Engineer: The target is the glycine cleavage system H protein, with this sequence: MSLPESFSYSEDHEWIDAIADSAAGATVKVGITSVATDRLGEVVFAELPQVGDSVEAGETCGEVESTKSVSDLYSPVTGTVTAVNDAVHDDYSIINNDPFGDGWLFEVEVESVGKLLTADEYAEANGV

The starting minibinder has 64 residues: MSRKKFVRKLRFNIDFFEKNLRKLEEARDEEEREYALELLAIAVRRHGELVRRFREEQRRRRNQ

Computed backbone of the complex, before any changes:
């Protein structure tokens, strides 16, 4: 399926719902891409940061566990977590079924961004 | 990690365990039963890891 063009993407397969150059000072949602969910398989658990936590670009901030494997979550941005998607904890399959929409994981008030790719750059890097 | 944050993480894992215990109780065939048991096993493993990590951190702080 297609990658949202208005999103930015990390090399670790995480996205924010904003263009990188306009993200600082904004609040963005963070999730994982369909490339990540395809590699993981059926997600059965996620450990997410909590509201009020600080996250740092390129550093681990949680993890996602599937029936096949456990993968670390690396924050695409530096900032403070402002919300967590509680619906994910009610049904982790939302992450598989709608990774760019209802499967968002947490929100961050952005201080700065890490290394982020446009949708076209990310698609080219990952053959999609 | 603070004690308050640890308890919150532990509480979250307990809720995950309880949800999957309910799935086991309500399972109607072997496939549903095995899936619930698989998730319960994950919950138990994560619970043990969380407690162990917290104990190690407390030990390190005491020795500093």
């Amino acid at each position: 399926m297609s990658l949202p063009e208005s999103f930015s993407y990390s090399e670790d397969h995480e996205w924010i719902d904003a263009i990188a150059d306009s993200a600082a000072g904004a609040t963005v949602k963070v999730g994982i891409t369909s490339v990540a969910t395809d590699r993981l398989g059926e997600v059965v658990f996620a450990e997410l940061p909590q509201v009020g936590d600080s996250v740092e670009a390129g550093e681990t901030c949680g993890e996602v566990e599937s029936t096949k494997s456990v993968s670390d979550l690396y924050s695409p941005v530096t900032g403070t977590v402002t919300a967590v998607n509680d619906a994910v904890h009610d049904d982790y399959s939302i992450i598989n079924n709608d990774p760019f929409g209802d499967g968002w994981l947490f929100e961050v008030e952005v201080e700065s961004v890490g290394k982020l790719l446009t949708a076209d750059e990310y698609a080219e890097a990952n053959g999609v | 990690m603070s004690r308050k944050k640890f308890v919150r993480k532990l509480r979250f894992n307990i809720d995950f365990f309880e949800k999957n215990l309910r799935k086991l109780e309500e399972a109607r065939d072997e496939e549903e039963r095995e899936y619930a048991l698989e998730l319960l096993a994950i919950a138990v493993r994560r619970h043990g890891e969380l407690v162990r990590r917290f104990r190690e951190e407390q030990r390190r702080r005491r020795n500093q």

How does it sit?

Analyst: It lays two helices against an acidic surface. On helix 1, F12 and F16 flank the target's F45, while R8, K9 and K19 make polar contacts. On helix 2, Y35 and L39 meet the target's E42 and V44, and R45 and R46 pair with its glutamates. All structures and outcomes here are computed predictions, not measurements.

Engineer: Round one is R61A, near the end of helix 2, where the arginine has no steady target contact. Tighter, looser or the same?

Analyst: Predicted binding is about the same. Alanine makes no steady contact either, so the position probably lies outside the interface. The starting sequence remains the working design.

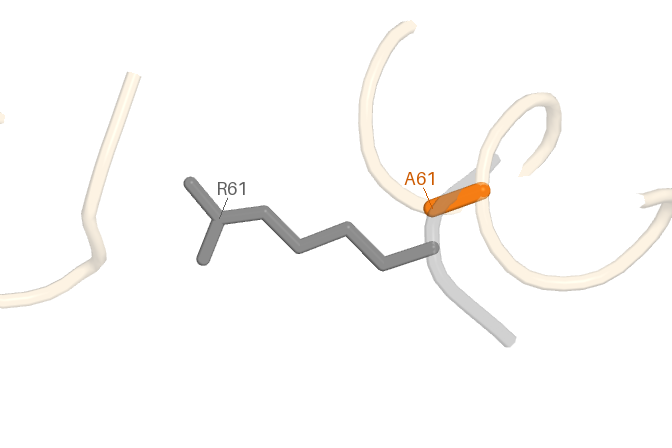
R61A, with the old side chain gray and the new one orange; target residues, blue in the close-ups, are too distant to appear here. These views use one predicted model apiece and draw its polar contacts as dashes; only those that persist from model to model count as bonds in the text.

Engineer: R8 on helix 1 hydrogen-bonds to the target's Q50 and rests against it. Would R8Y make the binder better?

Analyst: Probably, yes, by the prediction. Tyrosine gives up that hydrogen bond but still lies against Q50, and a broad ring may cover it better than a flexible arginine. R8Y joins the working design.

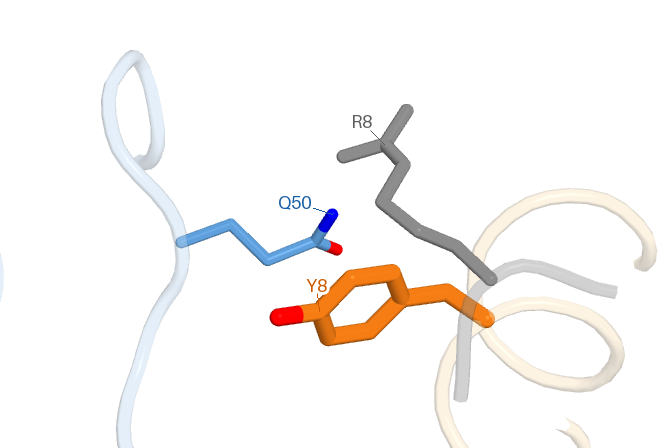
R8Y beside the target's Q50.

Engineer: Y35 on helix 2 touches and hydrogen-bonds to the target's E42. How would Y35F change engagement?

Analyst: Modelled engagement weakens sharply, and the binder has no reliable placement. Only the hydroxyl is removed, which suggests that E42 needs a polar partner. Y35 stays.

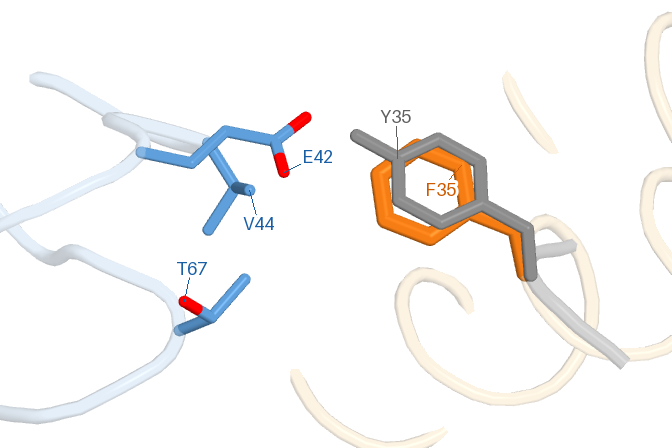
Y35F with the target's E42, V44 and T67.

Engineer: R45 on helix 2 forms a salt bridge with the target's E65. Does R45L tend to improve or spoil binding?

Analyst: It is predicted to spoil it badly, leaving the docking uncertain. Leucine cannot offset the glutamate's charge, which is the likely cost. We keep R45.

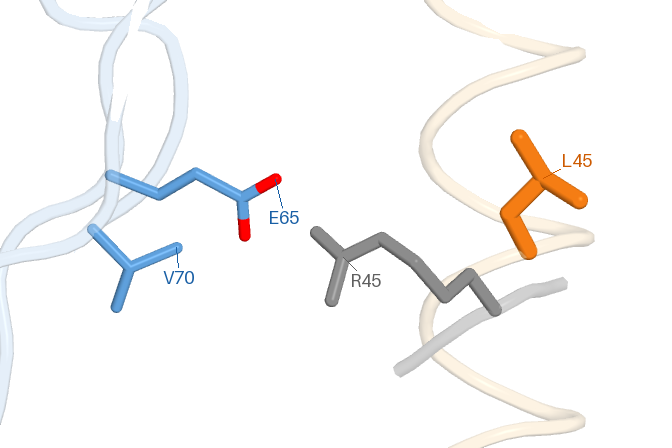
R45L near the target's E65 and V70.

Engineer: Its neighbor R46 lies against the target's F45 and bridges to E47, E63 and E65. What is the verdict on R46F?

Analyst: Much looser in the prediction, with no trustworthy pose. A ring might still pack, but it presumably leaves that acidic cluster without its central positive charge. R46 stays.

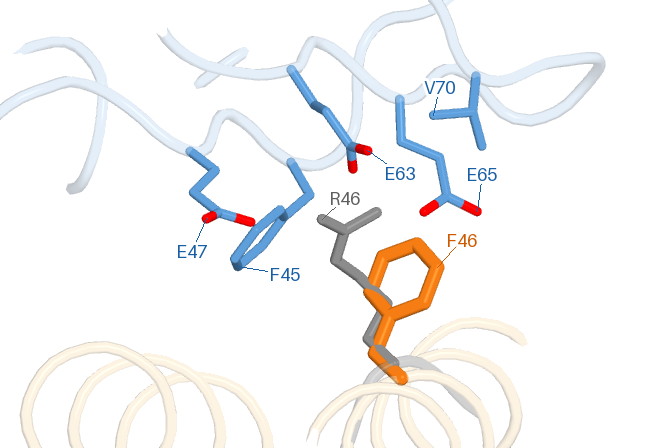
R46F, overlaid on the earlier design's pose, with the target's F45, E47, E63, E65 and V70.

Engineer: L39 on helix 2 nestles against the target's V44. Would L39F be an improvement?

Analyst: Probably not; the prediction is far worse and settles on no convincing arrangement. Both side chains are hydrophobic, so the trouble may be the ring's size or shape. Leucine remains.

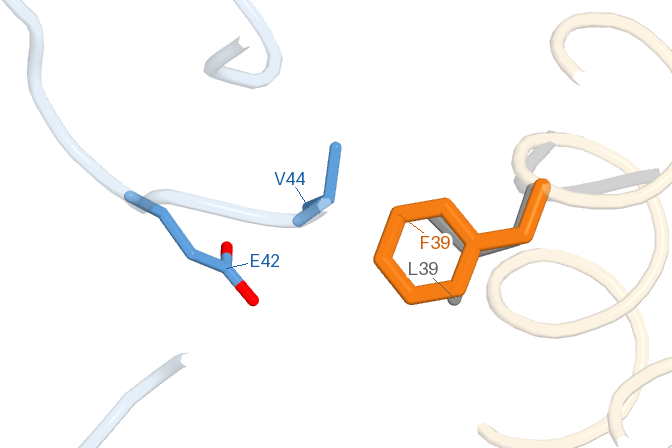
L39F, laid onto the earlier design's pose, beside the target's E42 and V44.

Engineer: On helix 1, F16 now touches the target's V44, F45 and Y92. What does F16L do to engagement?

Analyst: It greatly weakens predicted engagement, and the binder's position becomes doubtful. Leucine is smaller and lacks a flat face, so it probably covers this partly aromatic patch poorly. F16 is retained.

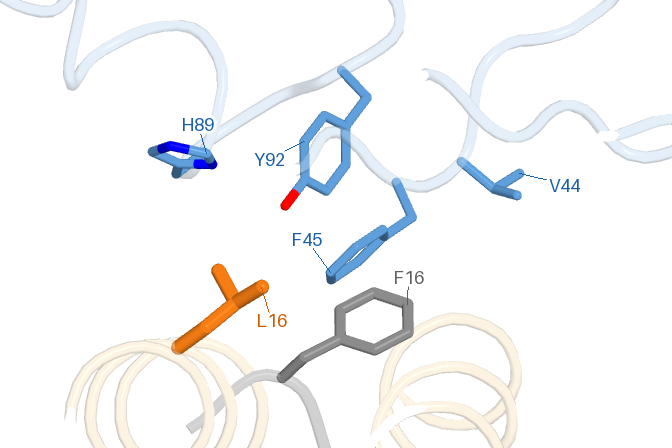
F16L among the target's V44, F45, H89 and Y92.

Engineer: K5, early in helix 1, forms a salt bridge with the target's D53 in the working design. Does K5F help or hurt?

Analyst: It is expected to hurt badly, and no dependable pose emerges. The likely loss is the charge pairing with D53. K5 stays.

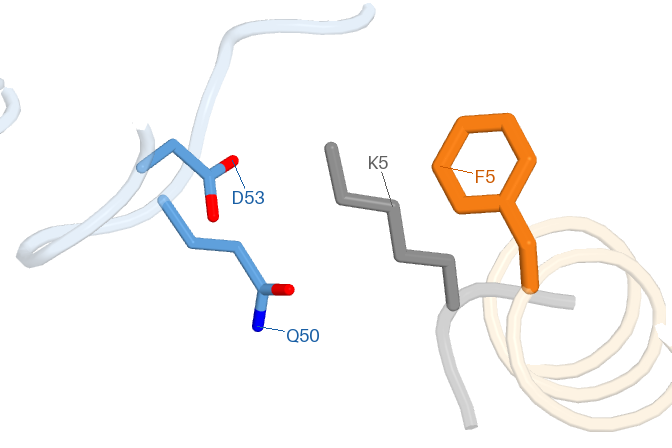
K5F near the target's Q50 and D53.

Engineer: K19 on helix 1 only grazes the target's H89 and D90. Is K19H tighter, looser or the same?

Analyst: Far looser as modelled, with the placement unresolved. Such light contacts don't explain so large a drop, though lysine's reach and charge may matter near the aspartate. We keep K19.

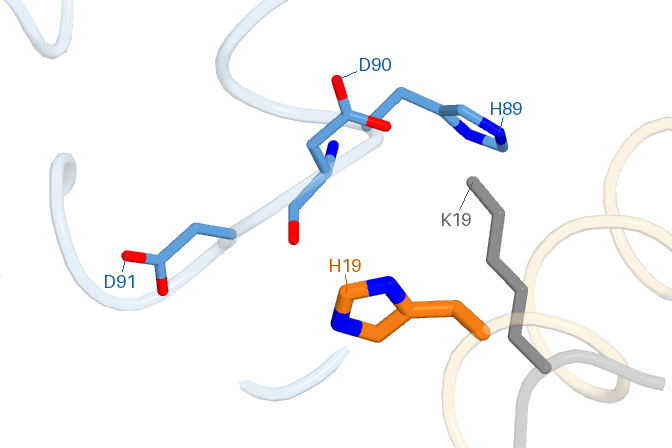
K19H with the target's H89, D90 and D91.

Engineer: F12 on helix 1 sits against the target's F45 and H89. Would F12P make the binder better?

Analyst: Probably, yes; the prediction improves. Proline touches the same residues. Elsewhere, the binder's R53 gains a salt bridge to the target's E47, although its F16 loses the target's Y92 and its E49 approaches the like-charged E63. Proline usually strains a helix, so a small repositioning may be involved, but the contacts don't settle it. F12P is carried forward.

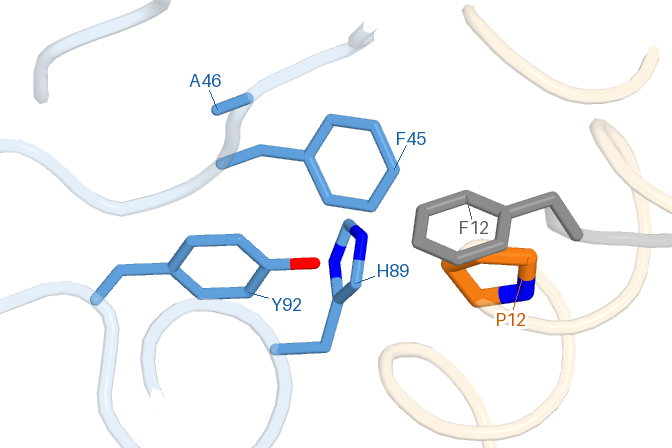
F12P with the target's F45, A46, H89 and Y92.

Engineer: K5 now leans on the target's Q50 as well as pairing with D53. How would K5P change engagement?

Analyst: Predicted engagement falls steeply. Proline has no steady target contact, though the binder's K4 picks up Q50. As with phenylalanine, the missing charge opposite D53 is a plausible cause. K5 remains.

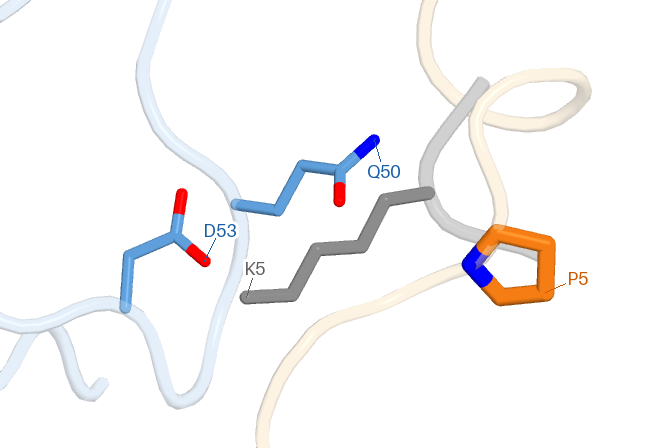
K5P near the target's Q50 and D53.

Engineer: N13 on helix 1 rests on the target's F45. Does N13V tend to improve or spoil binding?

Analyst: It tends to improve it in the prediction. Valine keeps that contact, and a nonpolar side chain probably suits the ring better than an amide. The binder's E49 also no longer crowds the target's E63. N13V enters the working design.

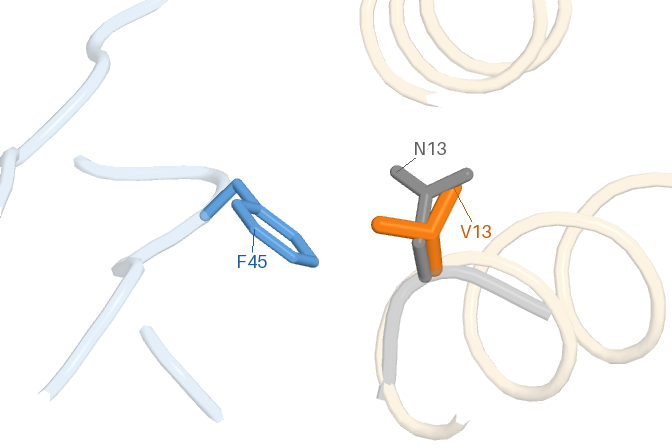
N13V against the target's F45.

Engineer: K9 on helix 1 forms a salt bridge with the target's E47 and a hydrogen bond to the backbone of L48. Your verdict on K9L?

Analyst: Tighter, as computed. Leucine trades those polar bonds for packing against E47, and the binder's K5 gains packing with the target's Q50. The binder's R46 and R53 already pair with E47, so the lysine's charge may be dispensable. K9L is kept.

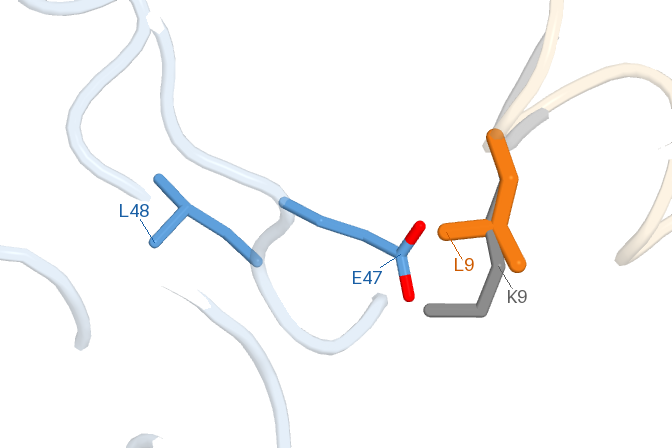
K9L with the target's E47 and L48.

Engineer: Back on helix 2, L39 still contacts the target's V44. Would L39Y make the binder better?

Analyst: Probably not; the prediction looks worse. Tyrosine keeps V44, reaches the target's T67 and hydrogen-bonds to its E42, yet those additions don't pay off. Together with L39F, this suggests that an aromatic ring fits here less well than leucine. L39 stays.

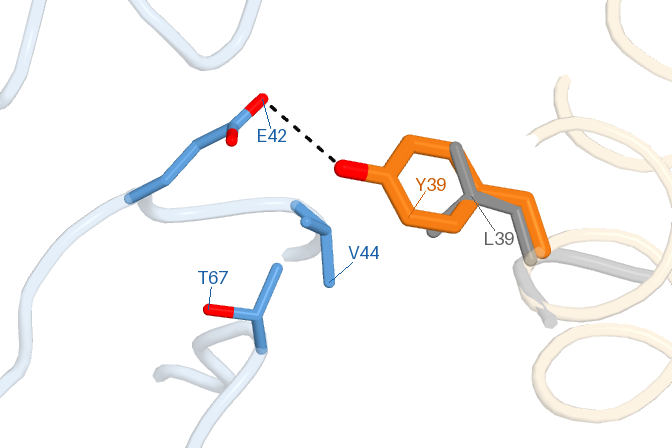
L39Y with the target's E42, V44 and T67.

Engineer: Y35 still hydrogen-bonds to the target's E42. How would Y35K change engagement?

Analyst: It leaves modelled engagement about unchanged. Lysine forms a salt bridge with E42 instead. Since phenylalanine fares so poorly, a polar partner for E42 seems to matter more than the ring. With no clear gain, Y35 remains.

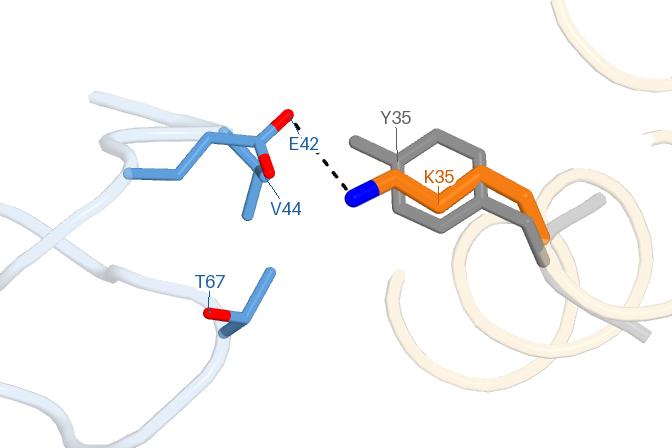
Y35K with the target's E42, V44 and T67.

Engineer: K5 continues to touch the target's Q50 and pair with D53. Does K5F improve or spoil binding in the current working design?

Analyst: It is predicted to spoil it severely. Phenylalanine packs against Q50 this time, but the salt bridge is gone, and packing apparently cannot replace it. We keep K5.

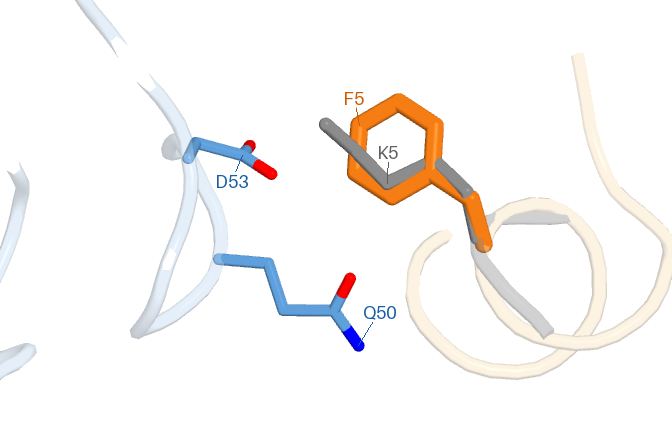
K5F in this round, beside the target's Q50 and D53.

Engineer: K19 now donates a hydrogen bond to the backbone of the target's D90. Tighter, looser or the same with K19P?

Analyst: Much looser by the prediction. Proline makes no steady contact, although the binder's F16 regains the target's Y92. Both proline and histidine lack lysine's long, charged arm, which may be what this site needs; proline could also disturb the helix. K19 stays.

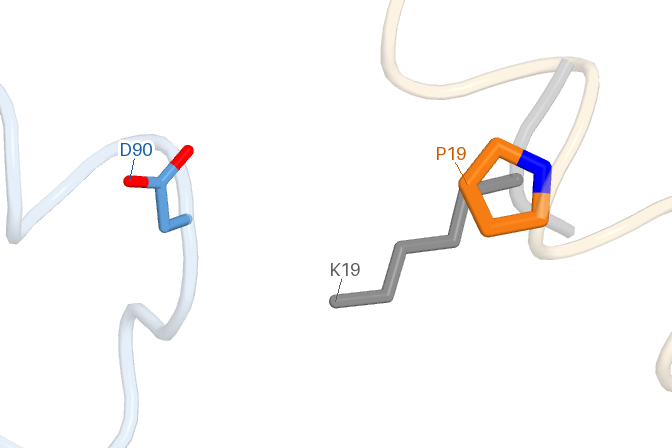
K19P near the target's D90.

Engineer: L9 lies against the target's E47. Would L9S be better?

Analyst: Probably not; it is modelled as worse. Serine hydrogen-bonds to the target's Q50, as does the backbone of the binder's K5. But the packing on E47 goes, and the binder's Y8 loses its packing and backbone hydrogen bond with the target's P49. Leucine outdoes both lysine and serine, so nonpolar bulk seems useful here. L9 is retained.

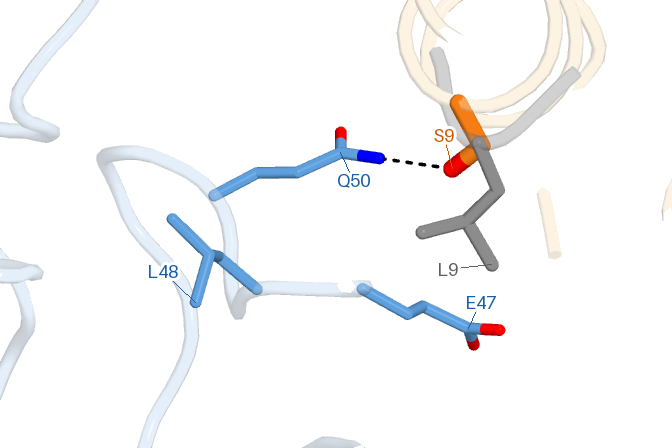
L9S with the target's E47, L48 and Q50.

Engineer: R46 still touches the target's F45 and pairs with E47, E63 and E65. What does R46L do to engagement?

Analyst: It weakens predicted engagement. Leucine keeps F45 but loses the salt bridges, and the binder's E49 ends up near the target's E63, a likely repulsion. As with R46F, hydrophobic bulk seems a poor substitute for the charge. R46 stays.

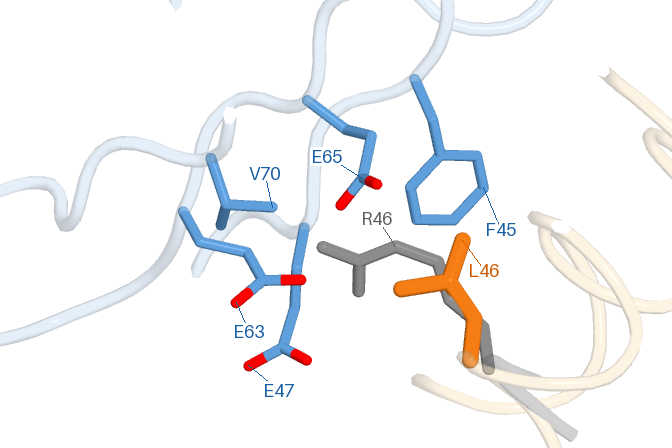
R46L with the target's F45, E47, E63, E65 and V70.

Engineer: Which design comes out best overall?

Analyst: The one carrying R8Y, K9L, F12P and N13V, all on helix 1. Its predicted binding is far better than the start's, and its interface is modelled with confidence.

Its sequence is: MSRKKFVYLLRPVIDFFEKNLRKLEEARDEEEREYALELLAIAVRRHGELVRRFREEQRRRRNQ

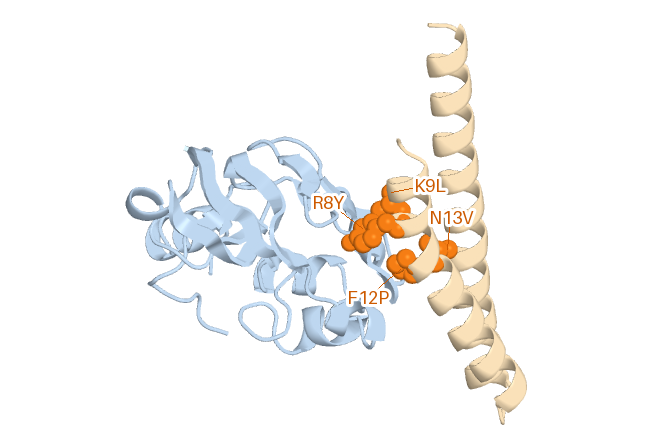
The final complex, with the target pale blue, the binder pale orange and the changed side chains as orange spheres.

Engineer: So what does this target want from a binder?

Analyst: The predictions favor a nonpolar center bordered by well-placed positive charges. The binder's P12, V13 and F16 cover the target's F45, while F16 and L39 meet its V44. Position 16 prefers phenylalanine to leucine, and position 39 prefers leucine to either aromatic tried. Nearby, Y8 covers the target's P49 and Q50, and L9 packs against its E47. Proline's advantage at 12 is unexplained and shouldn't be generalized.

Around that center, they favor K5 facing the target's D53, K19 reaching its D90 backbone, R45 facing its E65, and R46 among its E47, E63 and E65. The binder's I42 and R53 also contact those glutamates but are untested. Position 35 needs a polar partner for the target's E42, with tyrosine or lysine serving about equally.

The predictions argue against removing the charge at 5, 19, 45 or 46, shrinking 9 to serine, or leaving 35 without a polar group. Extra contacts alone are no guide: L39Y adds some and still loses predicted binding, while K9L gives up a salt bridge and gains.